The target is mitochondrial gamma carbonic anhydrase-like 2 from the NPAAA clade.

Target sequence: MYCLFIAYAVFCETGLPADTSIERYVTIGAYSLLRSCTIEPECIIGQHSILMEGSLVETQSILEAGSVVPPGRRIPSGELWAGNPARFVRTLTHEEILEIPKLAVAINDLSRDHYSEFLPYSTVYLEVEKFKKSLGISV

Starting minibinder: DHLILRDLPRGRTPTFRIRFDDDGVPLILTFRRNDDDTITVRVELSDGTVRERTVRRGESVEIRLRNVRVFAERKSDDDEINVFIQILN

Predicted structure:
């Protein structure tokens, strides 16, 4: 089981390869911009983030809200990054890593229950707020 | 799932490969802006099943393919295409 949530803002630029790859158990926060990037399994992309061309977010990594990943930048697995430009903050704990797919599943379960409607913003917000409060990570 | 595609230039065909289950079967979405200012949305499943629809400004279309529903909508006053993806189990 996996879940993907993309709430806004995937952009393509002229003259670049436009392929974007998003793996399973990835949560992407609202208003994020993706430009020809790759996101490996079990990642969280915080809201209002920008992933530039050729960037790679490796398995089990988290970008905090508002992060800007420069072109070609690799986010190594198991790390927390933040800022503009995004910089290493710290290594995620095992407990934090286990919470990544749980958030994806929780959001997916909401989507399944509302199959004739698009996912309500307030319910997704509550699941994200639970994650923030339990782990102290701004996503 | 909700995608917004902005600034799609003519001559480019951005592709999104999205995996939504454990067996690694990707959903492939391809977008192409045509000379008449329409946008063609192509949906492909890993088994080779393909469906596409063309969307005019101010138009909404639905693409249904096996357990996947893709809704694409364009407003008349901007260059965005809003794409909503629903996976039915």
């Amino acid at each position: 089981m996996y879940c993907l949530f993309i709430a806004y803002a995937v952009f393509c630029e002229t003259g670049l390869p436009a392929d974007t790859s998003i793996e399973r158990y990835v949560t992407i926060g609202a208003y994020s911009l993706l430009r020809s990037c790759t996101i490996e399994p079990e990642c969280i992309i915080g809201q209002h983030s920008i992933l530039m061309e050729g960037s790679l977010v490796e398995t089990q990594s988290i970008l905090e809200a508002g992060s800007v990943v420069p072109p070609g930048r690799r986010i190594p697995s198991g790390e927390l990054w933040a800022g503009n430009p995004a910089r290493f903050v710290r290594t995620l704990t095992h407990e934090e890593i286990l919470e990544i797919p749980k958030l994806a599943v929780a959001i997916n379960d909401l989507s399944r229950d509302h199959y004739s409607e698009f996912l309500p913003y307030s319910t997704v917000y509550l699941e994200v707020e639970k994650f923030k409060k339990s782990l102290g990570i701004s996503v | 799932d909700h995608l917004i595609l902005r600034d799609l230039p003519r001559g480019r065909t951005p592709t999104f490969r999205i995996r939504f289950d454990d067996d690694g079967v990707p959903l492939i979405l391809t977008f192409r802006r045509n000379d008449d200012d329409t946008i063609t949305v192509r949906v492909e499943l890993s088994d080779g099943t393909v469906r596409e629809r063309t969307v005019r400004r101010g138009e909404s279309v639905e693409i249904r393919l096996r357990n996947v529903r893709v809704f694409a909508e364009r407003k008349s006053d901007d260059d965005e295409i809003n794409v909503f993806i629903q996976i039915l189990n």

All structures and outcomes here are computed predictions about the binding interface, not measurements.

## Arg19Tyr

Binder Arg19 forms a salt bridge with target Glu23 and a backbone hydrogen bond with target Ile22. What does tyrosine do in its place?

Result: The modelled interaction is about the same, so the starting design remains the template, the best design so far. Tyr19 loses the salt bridge but still touches both residues and adds a backbone bond to target Arg24, which may compensate.

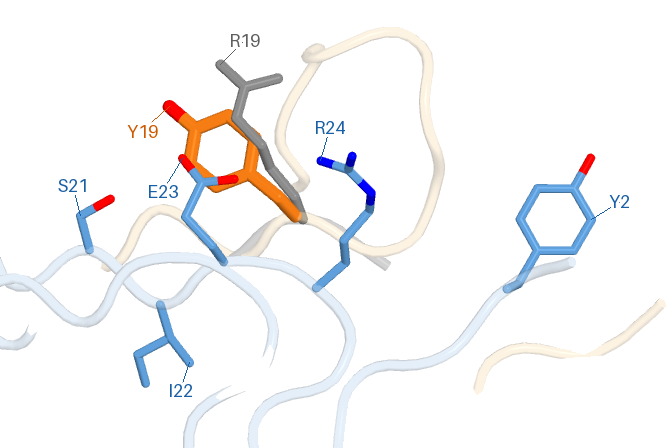
Arg19Tyr near target Ile22, Glu23 and Arg24, with the old side chain gray, the new one orange and target residues blue. In every panel, a dashed line is a polar contact in that particular model; the text counts only contacts that most of the models share.

## Ile4Phe

In the binder's first strand, Ile4 pairs its backbone with target Val10. How does phenylalanine fare here?

Result: The modelled interaction gets weaker. Phe4 keeps the pairing and also rests against target Ala9, so the contacts do not explain the decline.

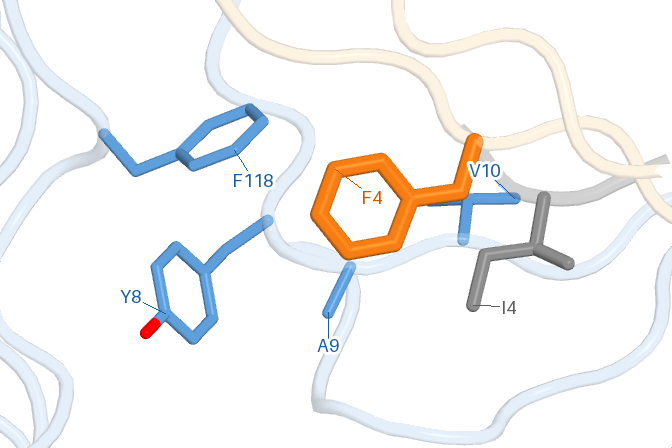
Ile4Phe beside target Tyr8, Ala9 and Val10.

## Asp22Leu

Asp22, in a binder loop, touches target Met1 and hydrogen-bonds to its backbone. What if it becomes leucine?

Result: This variant has a weaker modelled interaction. The binder shifts, and Leu22 finds no lasting partner, plausibly because its hydrocarbon side chain cannot replace the hydrogen bond.

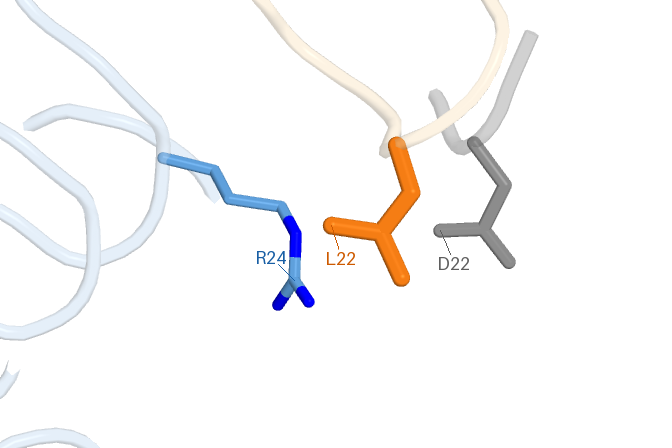
Asp22Leu near target Arg24, with the old binder superimposed on the new pose.

## Thr15Ile, Asp21Pro and Gln86Ser

Binder Thr15 touches target Asp19 and pairs with target Thr20, binder Asp21 rests on target Tyr2, and binder Gln86 grazes target Tyr115 and Ser116. What follows when they become isoleucine, proline and serine?

Result: The modelled interaction gets far weaker, and the binder cannot be placed reliably. Proline may distort the loop by restricting its backbone, but the three effects cannot be separated.

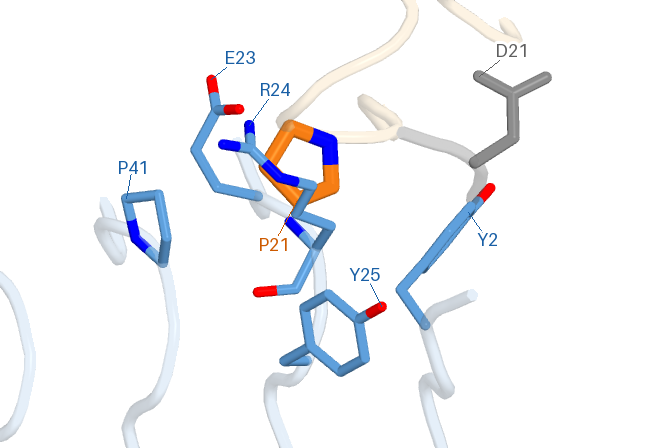
Asp21Pro near target Tyr2, Glu23 and Arg24, with the variant overlaid on the template's pose.

## Asp1Tyr and Phe20Tyr

Binder Asp1 touches target Leu4 and hydrogen-bonds to the backbone of target Phe5, while binder Phe20 brushes target Tyr2. What does tyrosine at both positions do?

Result: The pair weakens the modelled interaction. Tyr1 lies against target Leu4, Phe5 and Ile6, bonding to the backbone of the first two, while Tyr20 makes only glancing contacts. The added contacts leave the loss unexplained.

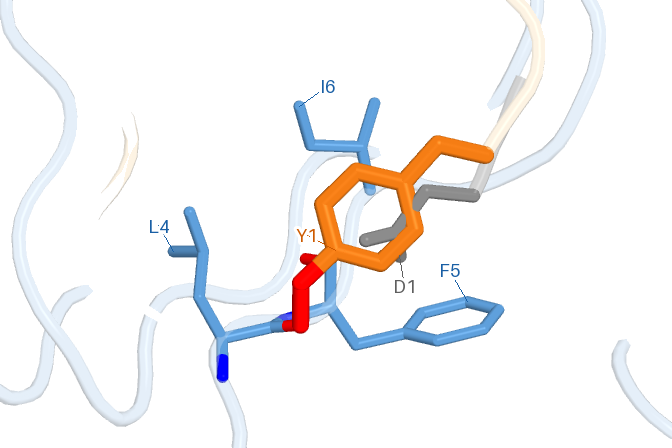
Asp1Tyr beside target Leu4, Phe5 and Ile6.

## Asp1Gly and Arg12Ile

Binder Asp1 contacts target Leu4 and Phe5, and Arg12, in the binder's second strand, skims target Gly15, Leu16 and Pro17. What if they become glycine and isoleucine?

Result: The modelled interaction gets stronger, and this variant becomes the template. Both new residues touch the target only lightly, but the binder moves: its Ile4 switches backbone partner from target Val10 to Ala9, its Arg6 meets target Val10, and its Phe16 meets target Phe11. The benefit may come from this realignment.

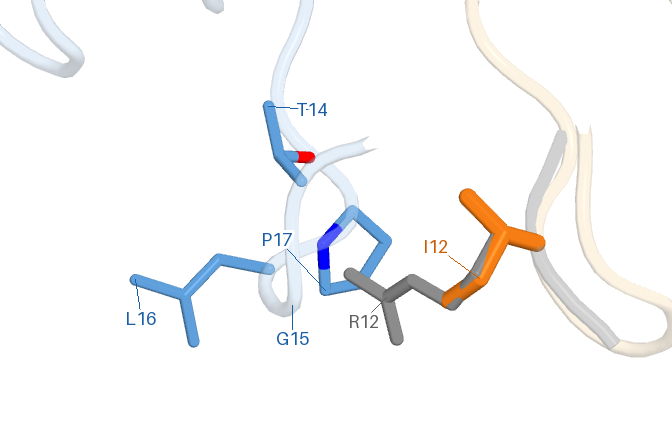
Arg12Ile near target Gly15, Leu16 and Pro17.

## Thr15Ile, Phe16Val and Phe84Trp

Binder Thr15 contacts target Asp19 and Thr20, binder Phe16 lies against target Phe11 and Thr20, and binder Phe84 meets target Phe118. How do isoleucine, valine and tryptophan compare?

Result: Together they make the modelled interaction much weaker. Ile15 and Trp84 keep the old partners, whereas Val16 hardly reaches target Thr20. Lost packing at position 16 is a likely contributor, though this variant does not isolate it.

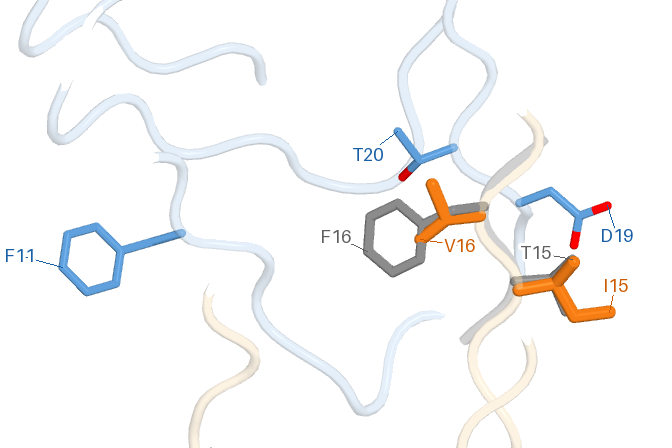
Thr15Ile and Phe16Val with target Phe11, Asp19 and Thr20.

## Phe16Gly, Arg17Tyr and Phe84Pro

Binder Arg17 forms a salt bridge with target Asp19 and backbone bonds with target Thr20 and Ile22. Binder Phe16 and Phe84 meet target Phe11 and Phe118, respectively. What happens with glycine at 16, tyrosine at 17 and proline at 84?

Result: A far weaker modelled interaction follows, with no dependable placement of the binder. Two rings and a charge leave their positions, and glycine and proline both tend to destabilize strands, so several causes are plausible.

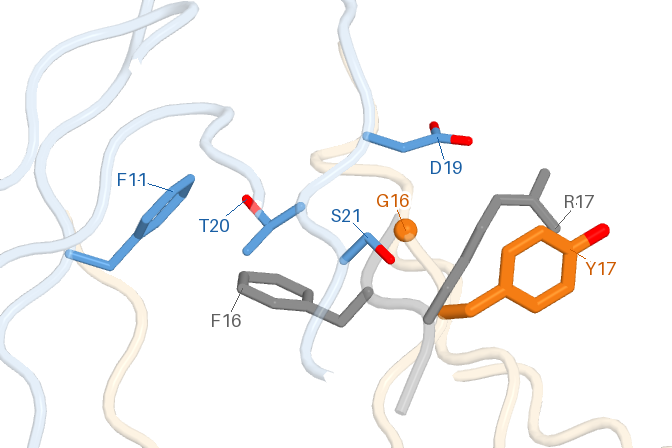
Arg17Tyr and Phe16Gly near target Phe11, Asp19 and Thr20, with the variant overlaid on the template's pose.

## His2Val, Arg6Glu and Phe16Trp

Binder His2 touches target Tyr8 and pairs with target Ala7 and Ala9. Binder Arg6 contacts target Val10 and Phe11, and binder Phe16 contacts target Phe11 and Thr20. What do valine, glutamate and tryptophan do in their places?

Result: The modelled interaction weakens greatly, and the binder's position becomes uncertain. The charge reversal or the bulkier ring could be responsible, but there are no reliable contacts to tell.

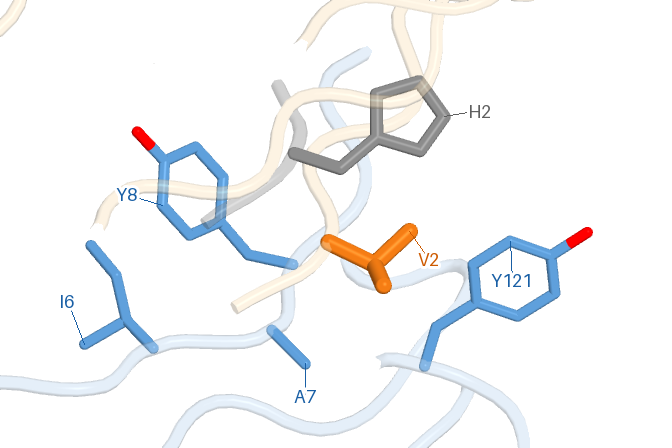
His2Val near target Ile6, Ala7 and Tyr8.

## Phe16Thr, Phe20Gln and Gln86Pro

Binder Phe16 sits against target Phe11 and Thr20, binder Phe20 against target Leu4, and binder Gln86 hydrogen-bonds to the backbone of target Ser116. What if they become threonine, glutamine and proline?

Result: The modelled interaction is far weaker, and no trustworthy arrangement emerges. Polar replacements for two rings probably cost hydrophobic packing, and proline may disturb the binder's eighth strand.

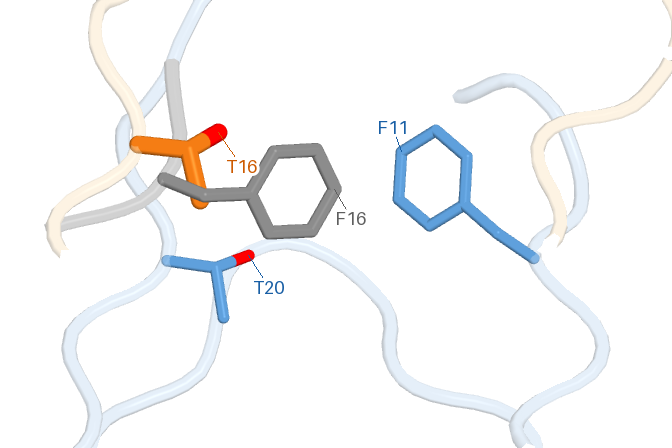
Phe16Thr near target Phe11 and Thr20, with the variant overlaid on the template's pose.

## Pro14His, Ile18Leu and Asp21Ser

Binder Pro14 touches target Phe11, binder Ile18 touches target Phe5, and binder Asp21 grazes target Met1 and Arg24. How does the design fare with histidine, leucine and serine?

Result: These replacements strengthen the modelled interaction and all enter the template. His14 hydrogen-bonds to target Thr14 and Thr20, Leu18 meets target Ile22, and Ser21 meets target Tyr2. The binder shifts, pairing its His2 with target Val10 and setting its Leu3 against target Val10 and Cys12. Histidine can donate hydrogen bonds where proline cannot, which may help, but the credit belongs to the group.

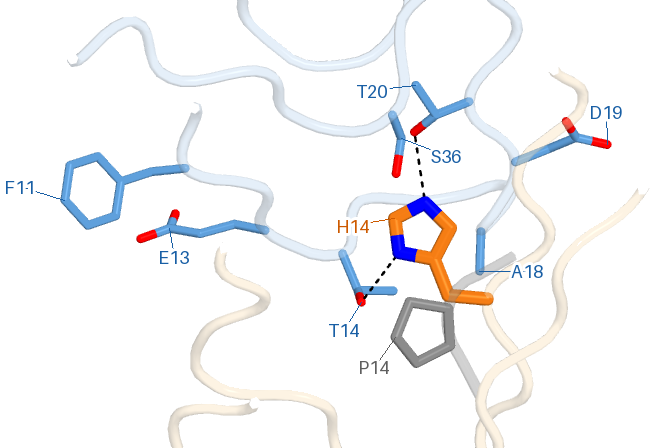
Pro14His among target Thr14, Ala18, Asp19 and Thr20.

## Ile85Arg and Ile87Phe

In the binder's eighth strand, Ile85 touches target Leu4, and Ile87 touches target Tyr2 and Leu4. What do arginine and phenylalanine bring?

Result: The modelled interaction becomes much weaker. Arg85 makes only faint contacts, Phe87 meets target Met1, and the shifted binder loses the contacts of its His2 and Leu3 with target Val10. Added charge and bulk may fit poorly around the hydrophobic target Leu4.

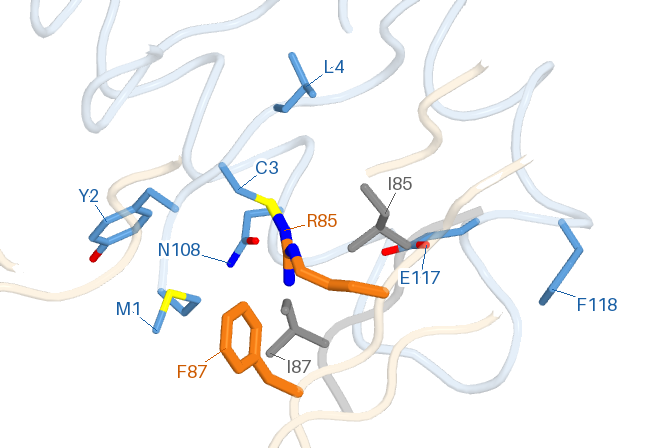
Ile85Arg and Ile87Phe near target Met1, Tyr2, Leu4 and Glu117.

## Thr15Ile

Binder Thr15 now makes backbone bonds with target Ala18 and Thr20. What does isoleucine do on its own?

Result: It weakens the modelled interaction. Ile15 keeps those bonds and touches target Asp19, while binder His14 loses its contact with that residue. A small polar side chain may suit this acidic neighbor better.

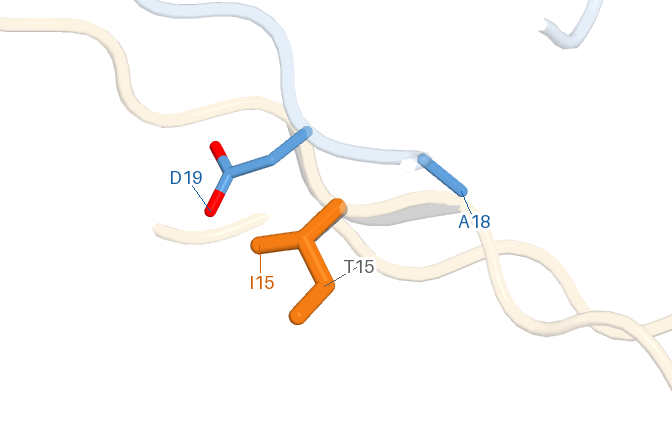
Thr15Ile beside target Ala18 and Asp19.

## Gly1Ile, Arg19Lys and Arg69Phe

Binder Gly1 has no lasting target contact, binder Arg19 forms a salt bridge with target Glu23, and binder Arg69 rests on target Phe118. What if they become isoleucine, lysine and phenylalanine?

Result: There is a large drop in the strength of the modelled interaction. Ile1 reaches target Phe5, Lys19 preserves the salt bridge, and Phe69 loses touch with the target. Positions 1 and 69 seem the likelier causes, though neither is tested alone.

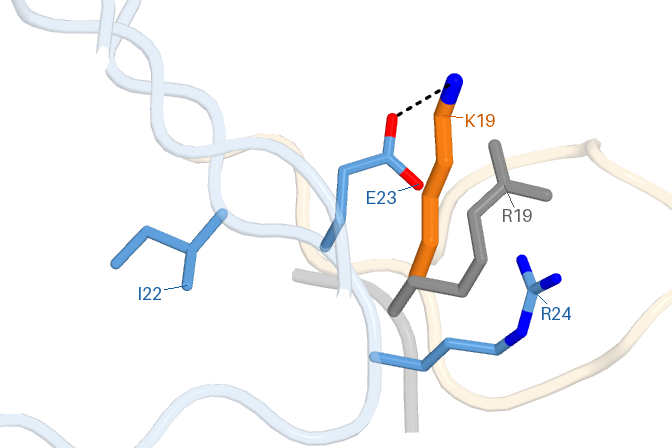
Arg19Lys beside target Ile22, Glu23 and Arg24.

## Ile81Pro

Ile81, in the binder's eighth strand, makes no persistent contact with the target. What is the effect of proline?

Result: The modelled interaction gets far weaker. Pro81 has no target partner either, yet the binder moves, separating its Leu3 from target Cys12 and its Ile4 side chain from target Ala9. Proline lacks a backbone amide hydrogen and may distort the sheet supporting the interface.

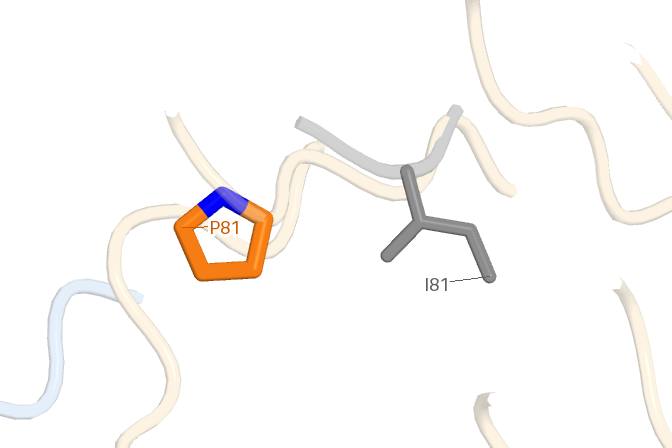
Ile81Pro, with the old binder superimposed on the new pose and no target residue close enough to draw.

## Phe16Val

Binder Phe16 now lies against target Cys12 and Thr20. How does valine fare as the only replacement?

Result: The modelled interaction is much weaker. Val16 touches target Phe11 instead, binder Leu3 loses target Cys12, and binder His14 loses target Asp19. The phenyl ring apparently fills a space that valine cannot, helping its neighbors stay in place.

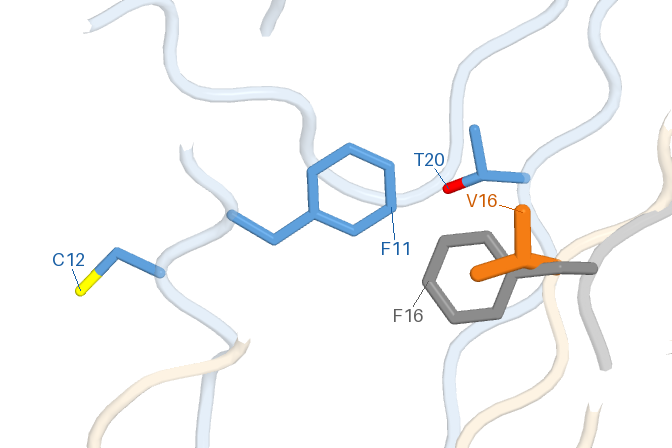
Phe16Val with target Phe11, Cys12 and Thr20.

## Phe84Trp

Binder Phe84 rests against target Phe118. What does tryptophan do here by itself?

Result: The modelled interaction gets stronger, and Trp84 joins the template. It keeps target Phe118 and adds target Tyr8, suggesting that the larger ring bridges the two aromatic residues. Binder His2, Arg6 and Asp22 also gain contacts with target Ala9, Glu13 and Tyr25, respectively. The earlier variant containing Trp84 probably suffered from its other replacements, each unfavorable alone.

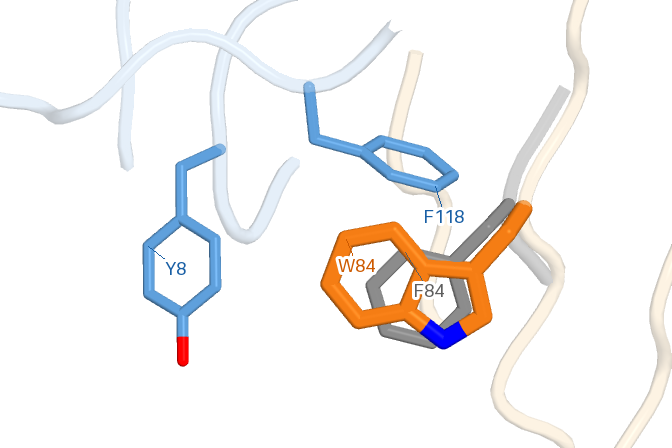
Phe84Trp with target Tyr8 and Phe118.

## Phe20Val and Trp84Val

Binder Phe20 pairs with target Cys3 and touches target Leu4, while binder Trp84 spans target Tyr8 and Phe118. What if both become valine?

Result: The pair greatly weakens the modelled interaction. Val20 only brushes target Tyr2 and Val84 target Glu117, and the shifted binder loses its His2 bonds to target Ala9 and Val10. Valine is probably too short at one or both sites.

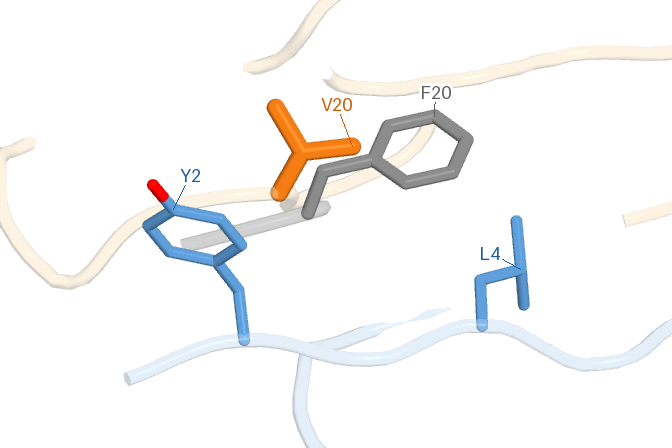
Phe20Val near target Tyr2 and Leu4.

## Thr13Met

Thr13, in the binder's second strand, only grazes target Ala18. How does methionine compare?

Result: The modelled interaction ends up far weaker. Met13 grazes the same residue, while binder His2 loses contacts with target Ala9 and binder Asn67 loses its hydrogen bond to target Tyr2. Local contacts do not explain these distant effects.

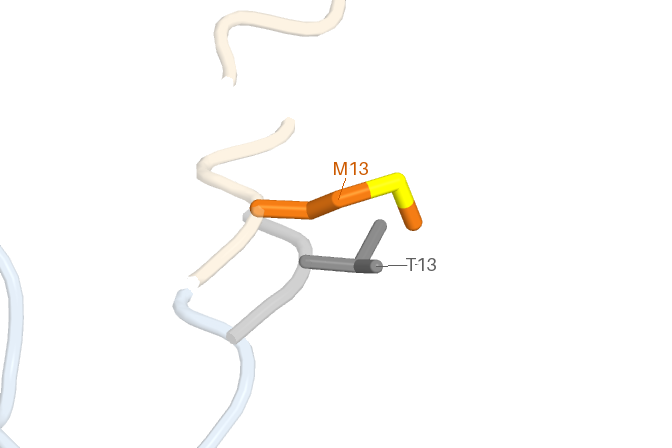
Thr13Met, with no target residue near enough to draw.

## What does this target want from a binder?

The best design carries Asp1Gly, Arg12Ile, Pro14His, Ile18Leu, Asp21Ser and Phe84Trp, and its modelled interaction is far stronger than that of the start.

Final sequence: GHLILRDLPRGITHTFRLRFSDDGVPLILTFRRNDDDTITVRVELSDGTVRERTVRRGESVEIRLRNVRVFAERKSDDDEINVWIQILN

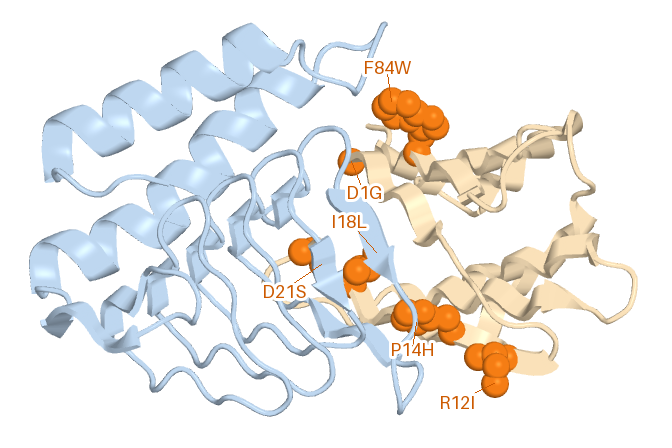
The final complex, with the target pale blue, the binder pale orange and side chains that differ from the start as orange spheres.

The predictions favor two binder strands that pair with the target's backbone: His2, Ile4 and Arg6 along target Val10 and Cys12, and binder Thr15, Arg17 and Arg19 along target Ala18, Thr20 and Ile22.

The clearest side-chain preferences in the binder are phenylalanine at 16 against target Cys12 and Thr20, tryptophan at 84 against target Tyr8 and Phe118, and threonine over isoleucine at 15. Support for a hydrogen-bonding histidine at 14, glycine at 1 and hydrophobic residues at 18, 20, 85 and 87 comes only from combined replacements. Binder Arg6, Arg17 and Arg19 form salt bridges with target Glu13, Asp19 and Glu23, although tyrosine does about as well at 19.

The predictions disfavor shrinking the interface's aromatic rings, phenylalanine at binder position 4, methionine at 13 and proline in the eighth strand, even at a position that does not touch the target.